User: The target is a response regulator receiver modulated metal dependent phosphohydrolase from Candidatus Dojkabacteria, possibly just one domain of it. How does this 83-residue minibinder sit on it?

Target: MSKDSNAVLIIEDEKDLLEKHSEIIKSGGYYCINFASGQKGLEYLSKNKGVIDIVVLDLFMDGLDGLDVLRAIKANPSKYGELPVIILTTVASEAIIKEAFESGASSYLLKSQVEKGGLTEELAKYT

Starting design: MKELLEKILMEIFEKIIEKYYNKFKNKEINEFQALKGMQVEAKKHLAIFKEIDKEYGYGMDFSKIRKFLENKLKEVVKKMEAQ

Folding the sequences together gives this model.
């Protein structure tokens, strides 16, 4: 649940999943802004500092992948803002978890847990 | 026809996963690079089959196909972590 209007940016290159996850975010009481491209997500953040409270980020994307986006955000807080980033991943492995947290991820969530209320529970930790 | 197309796509996923697992096993790429390659290439084929299904109306069950891929990815992660 949001504090009256928390805004979530979600980046997910599979459009059917992007739609589905965006609806889950909205049903949790959040404003949701979505992009199918890491580059467009970063462009939005740089032009709209202070609008987004939380980033939800798919890890494995073509082109600019989720680790690329995460690192860009965390290396450039003056450009993008100081944002918590929740990583979405299909599988959990020690290597994936280590890489995400070393790159500055705030937490991670399995995509299989999104429909079971896991995404809204995780978002609540940062609102 | 839908069952045949679904089987073909699942076989493509298995071949993609084996290709990247072999590169990982041969130390050409690390675990993250292997999982990225598997998922990115699988998504490209998934998009192609979705377009075919949209054009011809076979009624493919993409939810089942995604679950198959997820299960195979979990299996290969266990194999890579055991290395």
């Amino acid at each position: 649940m949001s504090k009256d209007s928390n805004a979530v940016l979600i980046i997910e290159d599979e459009k059917d999943l992007l739609e589905k996850h965006s609806e889950i975010i909205k049903s949790g009481g959040y404003y949701c802004i979505n992009f199918a491209s890491g580059q467009k997500g970063l462009e939005y953040l740089s032009k709209n500092k202070g609008v987004i409270d939380i980033v939800v980020l798919d890890l494995f994307m073509d082109g600019l992948d989720g680790l690329d986006v995460l690192r860009a955000i965390k290396a450039n807080p003056s450009k993008y803002g100081e944002l918590p980033v929740i990583i979405l991943t299909t599988v959990a492995s020690e290597a994936i978890i280590k890489e995400a947290f070393e790159s500055g991820a705030s937490s991670y969530l399995l995509k299989s847990q999104v429909e079971k209320g896991g995404l809204t529970e995780e978002l609540a930790k940062y609102t | 026809m839908k069952e045949l197309l679904e089987k073909i796509l699942m076989e493509i996923f298995e071949k993609i996963i084996e290709k990247y697992y072999n590169k990982f096993k041969n130390k050409e790429i690390n675990e993250f690079q292997a999982l990225k390659g598997m998922q990115v290439e699988a998504k490209k084929h998934l998009a192609i089959f979705k377009e075919i299904d949209k054009e011809y109306g076979y009624g493919m069950d993409f939810s089942k196909i995604r679950k198959f891929l997820e299960n195979k990815l979990k299996e290969v992660v266990k194999k890579m972590e055991a290395q």

Expert: All structures and binding changes here are computed, not measured. The binder's second helix lays Phe32, Leu35 and Gln39 against target Phe60, while Lys36, Lys43, Lys44 and Lys50 pair with acidic target residues. Its third helix reaches target Glu14 and Asp16 through Arg66, and rests Leu73 and Val77 on target Val91.

User: The first mutant combines K43N, K44E, K50T and E70I. The lysines pair with target Asp13, Glu14, Asp58, Asp62 and Asp16; Glu70 touches target Thr90. Is that a predicted gain, loss or neutral change?

Expert: A predicted loss. Asn43 and Thr50 make no steady contact, Glu44 faces target Asp62, and Ile70 still touches target Thr90. Stripping positive charge from an acidic interface probably hurts.

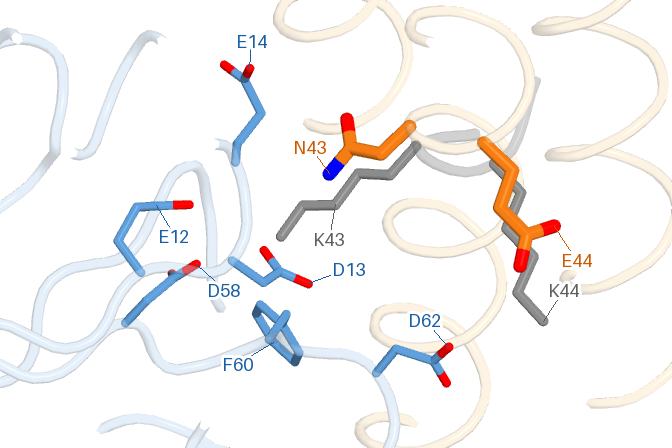
K43N and K44E near target Asp13, Glu14, Asp58 and Asp62, with old side chains gray, new ones orange and target residues blue. The close-ups each come from a single predicted structure, whose polar contacts are dashed; the description keeps to bonds found in a majority of the models.

User: Assume K36H, K50R and R66K, where the old residues pair with target Asp65, Asp16, and Glu14 plus Asp16, respectively. Is binding predicted to drop?

Expert: Yes, it's predicted to drop. Arg50 keeps its salt bridge, but His36 only hydrogen-bonds to target Asp65, and Lys66 holds only target Glu14. Either change could be responsible.

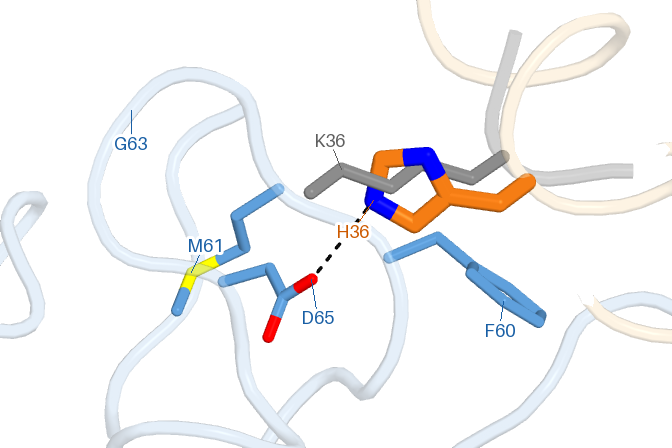
K36H near target Phe60 and Asp65.

User: Next come E3D, F32Y and K50I. Glu3, in the first helix, has no steady contact, Phe32 touches target Leu59, Phe60 and Leu67, and Lys50 pairs with target Asp16. True or false: predicted affinity rises.

Expert: True, predicted affinity rises, making this the best design so far. Tyr32 keeps target Phe60 and Leu67 and adds Ile96 and Glu99, perhaps because its hydroxyl suits the patch's polar rim. Asp3 stays clear and Ile50 only grazes target Asp16, so that salt bridge seems dispensable.

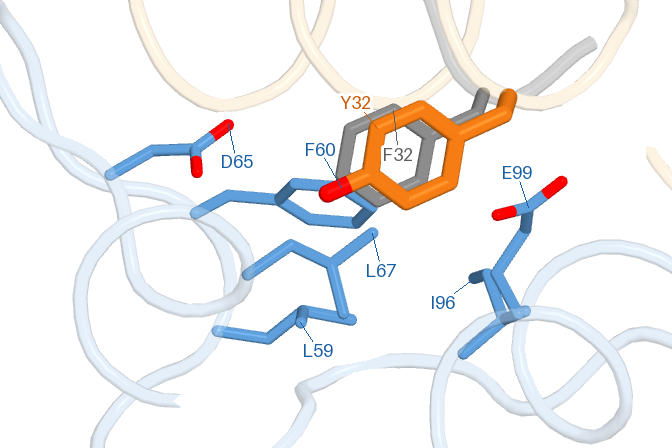
F32Y near target Phe60, Leu67, Ile96 and Glu99.

User: Building on that, take L35Y, Q39E, V40K and K43R. All four old residues contact target Phe60, and Lys43 also binds the acidic cluster around target Asp58. Up, down or flat?

Expert: Predicted binding is sharply down. Tyr35 still packs and Arg43 adds target Glu12, but Glu39 sits near target Asp58 and Lys40 makes only glancing contact. Repulsion and crowding may outweigh the extra salt bridge.

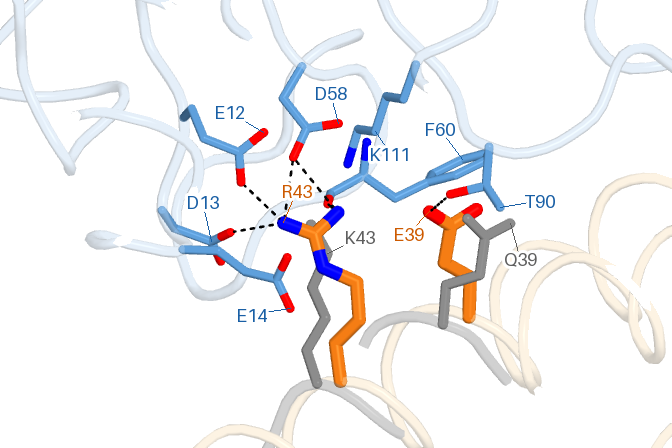
K43R and Q39E near target Glu12, Asp58 and Phe60.

User: How would you label D3E, Q39M, R66Y and L73I? Asp3 is free, Gln39 touches target Phe60, Arg66 target Glu14, Asp16 and Leu17, and Leu73 target Thr90 and Val91.

Expert: A predicted loss. Met39 adds target Thr90 and Val91, but Ile73 loses Thr90, and Tyr66 trades its salt bridges for a hydrogen bond to target Glu14. The missing charge is a plausible cause.

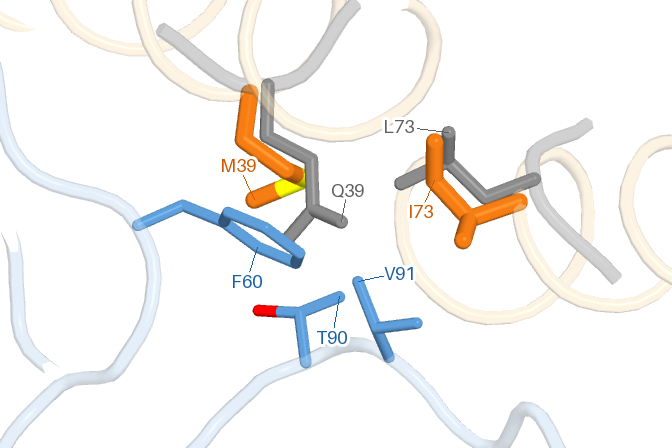
Q39M and L73I near target Phe60, Thr90 and Val91.

User: Suppose Q39W, R66T and V77Q, replacing contacts with target Phe60, the Glu14 and Asp16 pair, and Val91 and Ser93. Does predicted binding fall?

Expert: Yes, it's predicted to fall steeply, and the model cannot place the binder reliably. Tryptophan may be too bulky while threonine gives up the salt bridges, though neither is isolated.

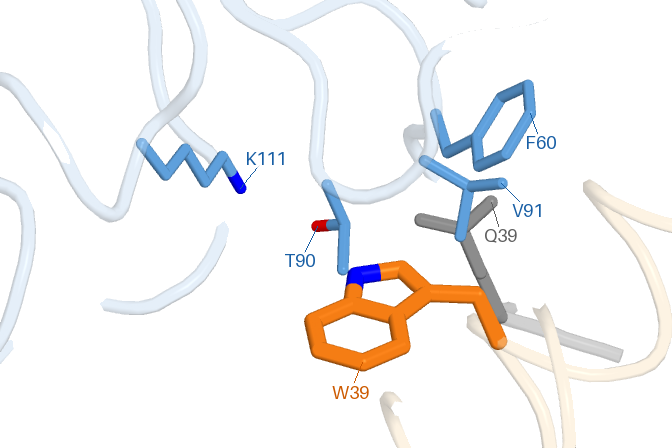
Q39W near target Phe60, Thr90 and Val91.

User: Leu35 lies on target Phe60 and Ile96, Lys44 pairs with target Asp62, and Glu81 meets target Glu94. True or false: L35K, K44R and E81D boost predicted affinity.

Expert: False; predicted affinity plunges, leaving no dependable arrangement. Putting lysine on a hydrophobic patch is the likeliest problem.

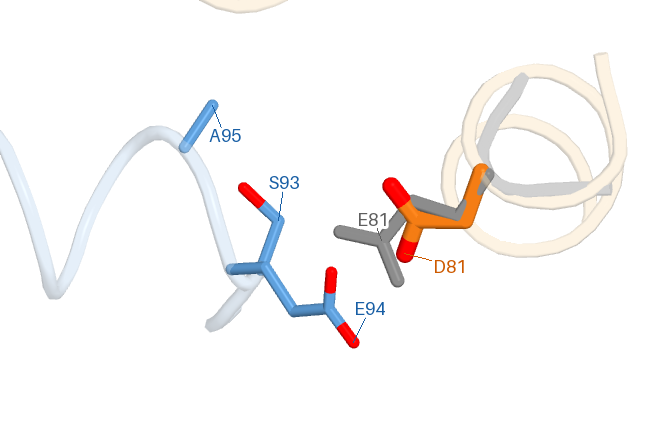
E81D, laid onto the earlier design's pose, near target Ser93 and Glu94.

User: Now R66Y alone, replacing the arginine that meets target Glu14, Asp16 and Leu17. Up, down or flat?

Expert: Down, the prediction says. Tyr66 keeps only a hydrogen bond to target Glu14. This isolates the position and suggests that arginine's charge and reach matter here.

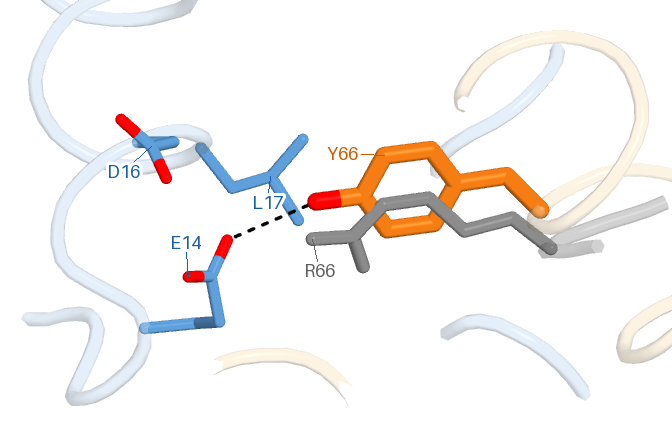
R66Y near target Glu14, Asp16 and Leu17.

User: Gain, loss or neutral for Q33E, L35I and K36R? Gln33 is free, Leu35 touches target Phe60 and Ile96, and Lys36 target Phe60 and Asp65.

Expert: Predicted to be about neutral, so none is kept. Glu33 stays free, Ile35 packs similarly, and Arg36 retains the salt bridge while bonding to target Met61's backbone. The essential chemistry seems preserved.

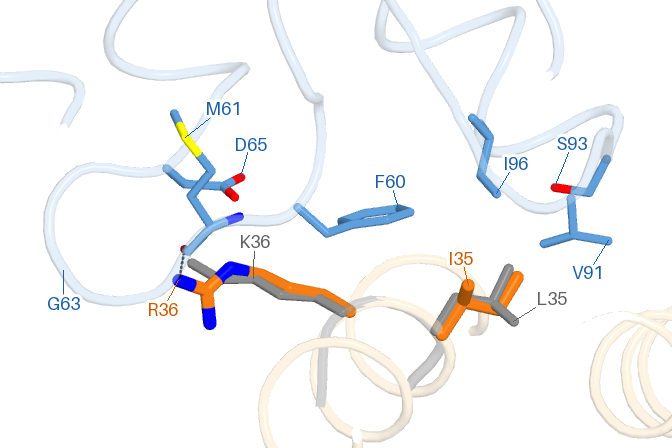
K36R and L35I near target Phe60, Met61, Asp65 and Ile96.

User: Assume L46I, S63D, E70Q and N71E. Leu46 grazes target Glu14, Glu70 touches target Thr90, and Ser63 and Asn71 have no steady partners. Is binding predicted to drop?

Expert: No, it's predicted to rise, and all four are carried forward. Asp63 pairs with target Lys20, despite nearby Glu115, and Gln70 hydrogen-bonds to target Ser112 and Thr90's backbone. These new polar links probably help, since Ile46 and Glu71 add no contacts.

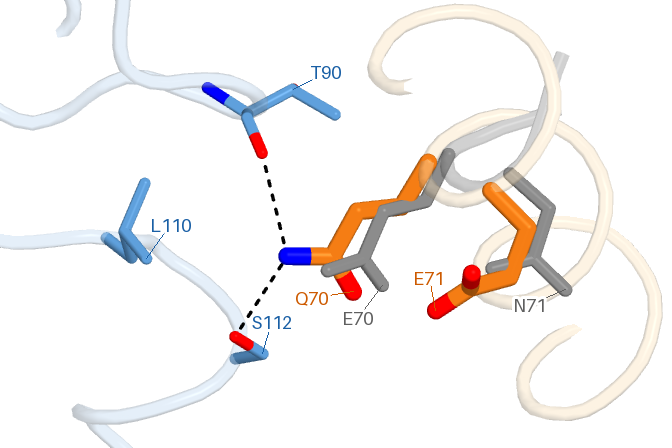
E70Q and N71E near target Thr90, Leu110 and Ser112.

User: Tyr32 and Gln39 flank target Phe60, Arg66 holds target Glu14 and Asp16, and Leu73 covers target Thr90 and Val91. True or false: Y32F, Q39R, R66K and L73A raise predicted affinity.

Expert: False; predicted affinity falls a long way, with no trustworthy placement. Alanine likely removes packing, while arginine may crowd position 39.

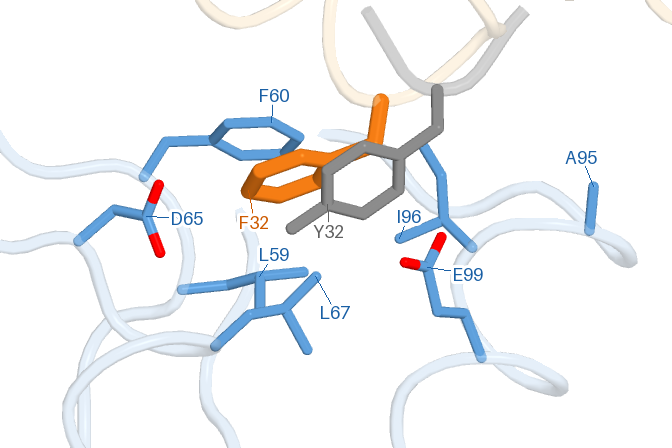
Y32F near target Phe60, Leu67 and Ile96.

User: Up, down or flat after V40Y, K43Y, D63L and R66L? Val40 touches target Phe60 and Asp62; the others pair with target Asp13 and Asp58, Lys20, and Glu14 and Asp16.

Expert: Far down in the prediction, and the binder finds no convincing position. Removing so many charge pairs together is the probable reason.

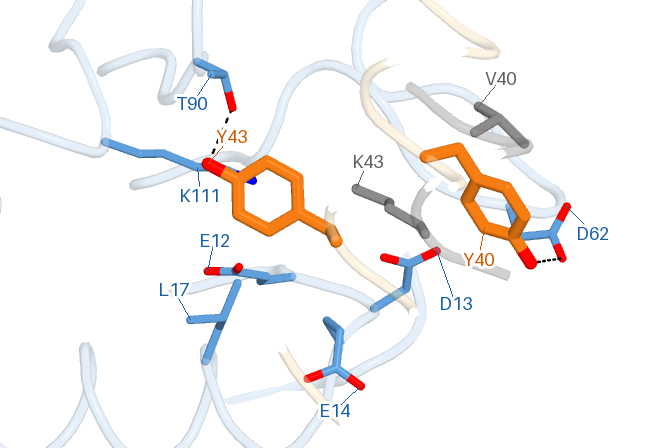
K43Y and V40Y near target Asp13, Glu14 and Asp62.

User: Label V77A, where the valine rests on target Val91 and Ser93.

Expert: A predicted loss. Ala77 only brushes target Ser93, and binder Leu35 loses target Phe60. Alanine seems too small to support the packing.

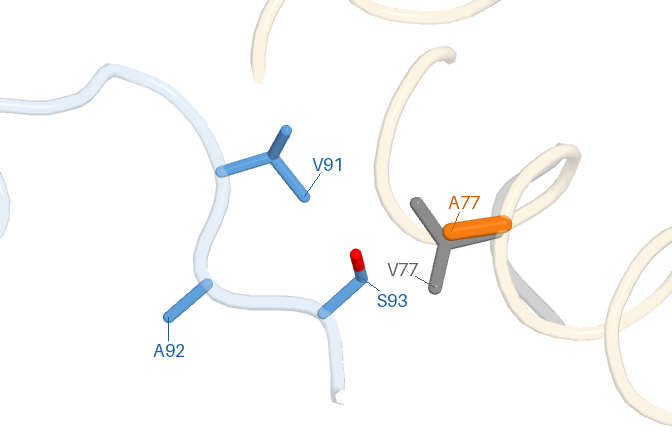
V77A near target Val91 and Ser93.

User: Gln39 lies against target Phe60 and hydrogen-bonds to target Thr90. With Q39V, is binding predicted to drop?

Expert: No, it's predicted to rise, giving a new best design so far. Val39 keeps target Phe60 without the hydrogen bond. A compact nonpolar side chain may fit better, although the contacts, several of which disappear elsewhere, don't explain the gain.

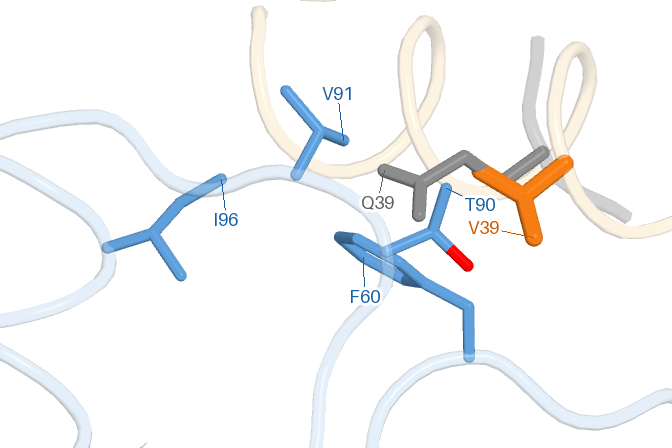
Q39V near target Phe60, Thr90 and Val91.

User: Lys36 pairs with target Asp65, Asp63 with target Lys20, and Glu81 bonds to target Ser93 and Glu94. True or false: K36I, D63Y and E81D improve predicted affinity.

Expert: False; predicted affinity drops greatly. Ile36 touches only target Phe60, Tyr63 only target Glu115, and the shorter Asp81 has no steady partner. The lost polar anchors probably add up.

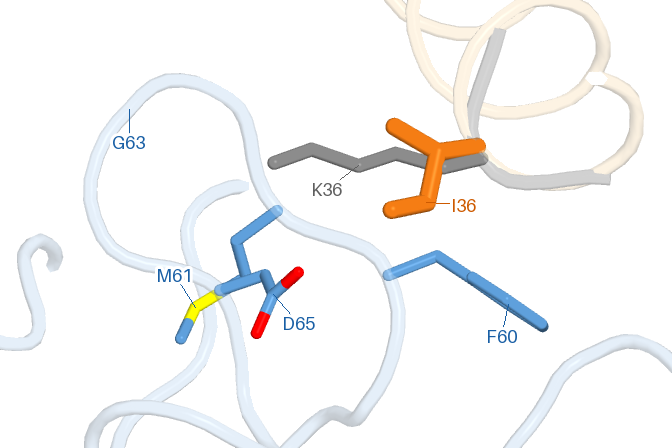
K36I near target Phe60 and Asp65.

User: Consider E31Y, V40F, Q70M and E81K. Both glutamates bond to target Ser93, Val40 touches target Met61 and Asp62, and Gln70 bonds to target Ser112. Up, down or flat?

Expert: Predicted binding is well down, with no reliable fit. Lost hydrogen bonds and extra bulk at position 40 could both contribute.

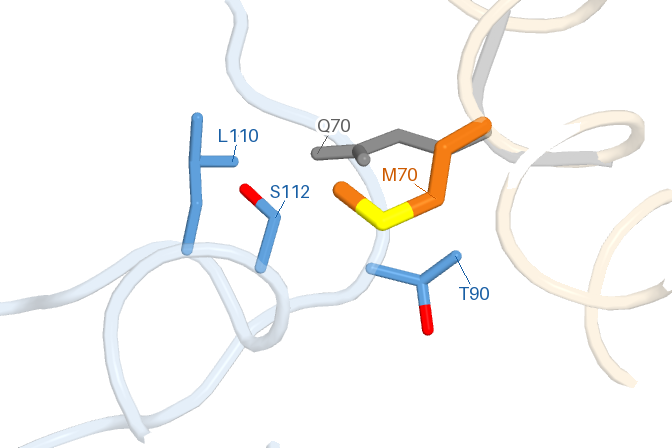
Q70M near target Thr90, Leu110 and Ser112.

User: Gain, loss or neutral for E31D, Y32K, V39Y and K43L? Glu31 bonds to target Ser93, Tyr32 and Val39 contact target Phe60, and Lys43 pairs with target Asp13 and Asp58.

Expert: A large predicted loss, with the binder's position uncertain. The mutant likely disrupts both the hydrophobic patch and the acidic cluster.

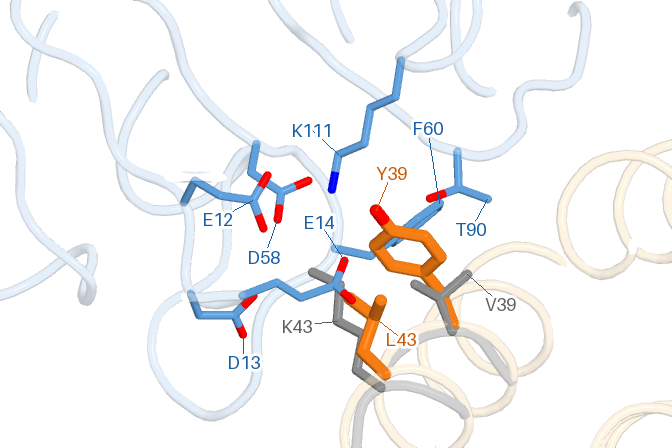
K43L and V39Y, laid onto the earlier design's pose, near target Asp13, Asp58 and Phe60.

User: Assume K36Q, I46F and V77I, where the old residues meet target Phe60 and Asp65, Glu14 faintly, and Ser93. Does predicted binding drop?

Expert: Yes, it's predicted to drop. Phe46 still only grazes the target and Ile77 adds target Val91, but Gln36 exchanges its salt bridge for a bond to target Met61's backbone. That lost charge may be the cost.

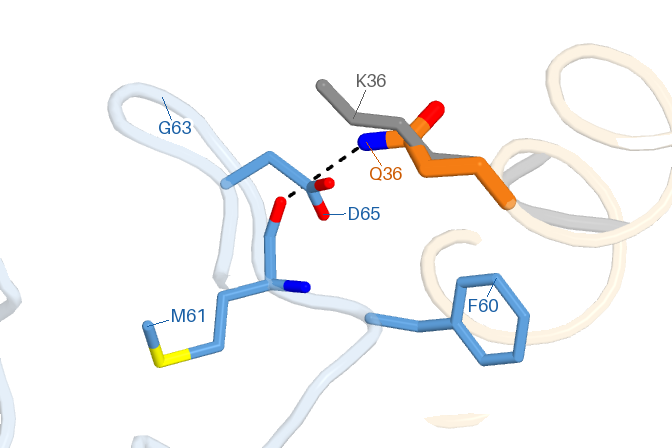
K36Q near target Phe60, Met61 and Asp65.

User: His45, in the second helix, has no steady target contact. True or false: H45Y boosts predicted affinity.

Expert: False; predicted affinity stays about level, and it isn't kept. Tyr45 makes no steady contact either, which probably explains it.

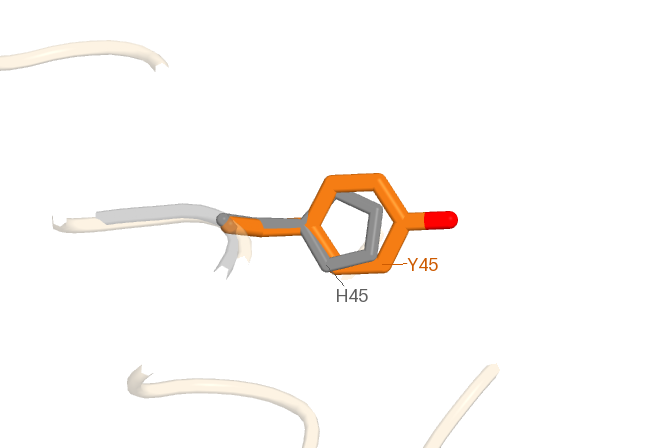
H45Y, with no target residue close enough to be drawn.

User: Which design comes out best overall?

Expert: The Q39V mutant, which also carries E3D, F32Y, L46I, K50I, S63D, E70Q and N71E. It is predicted to bind far better than the start, with a confidently modelled interface.

Final design: MKDLLEKILMEIFEKIIEKYYNKFKNKEINEYQALKGMVVEAKKHIAIFIEIDKEYGYGMDFDKIRKFLQEKLKEVVKKMEAQ

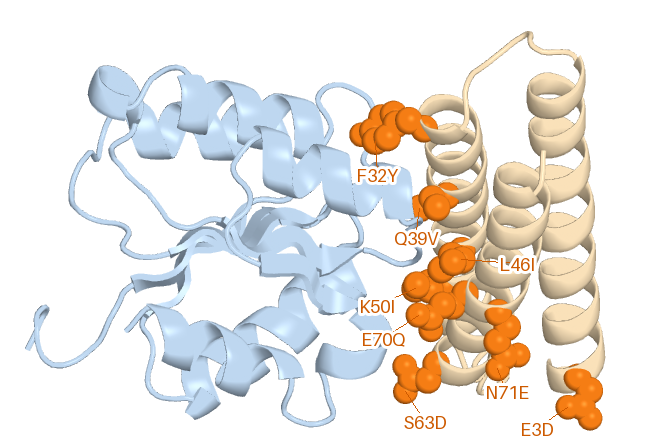
The final complex, target pale blue and binder pale orange, with side chains that differ from the start as orange spheres.

User: What does this target want from a binder?

Expert: The predictions favor nonpolar packing around target Phe60, Val91 and Ile96: on the binder, tyrosine at 32, leucine or isoleucine at 35, compact valines at 39, 40 and 77, and leucine at 73. Around that core, they favor binder Lys43 against target Asp13 and Asp58, Arg66 against target Glu14 and Asp16, lysine or arginine at 36 against target Asp65, and Lys44 against target Asp62. Binder Asp63, Gln70, Glu31 and Glu81 supply polar links at the edges.

They disfavor removing those positive charges, putting charge into the hydrophobic patch, adding bulk at 39 or 40, and shrinking 77. Only Q39V, R66Y and V77A isolate interface positions, so the other preferences are inferred from grouped substitutions.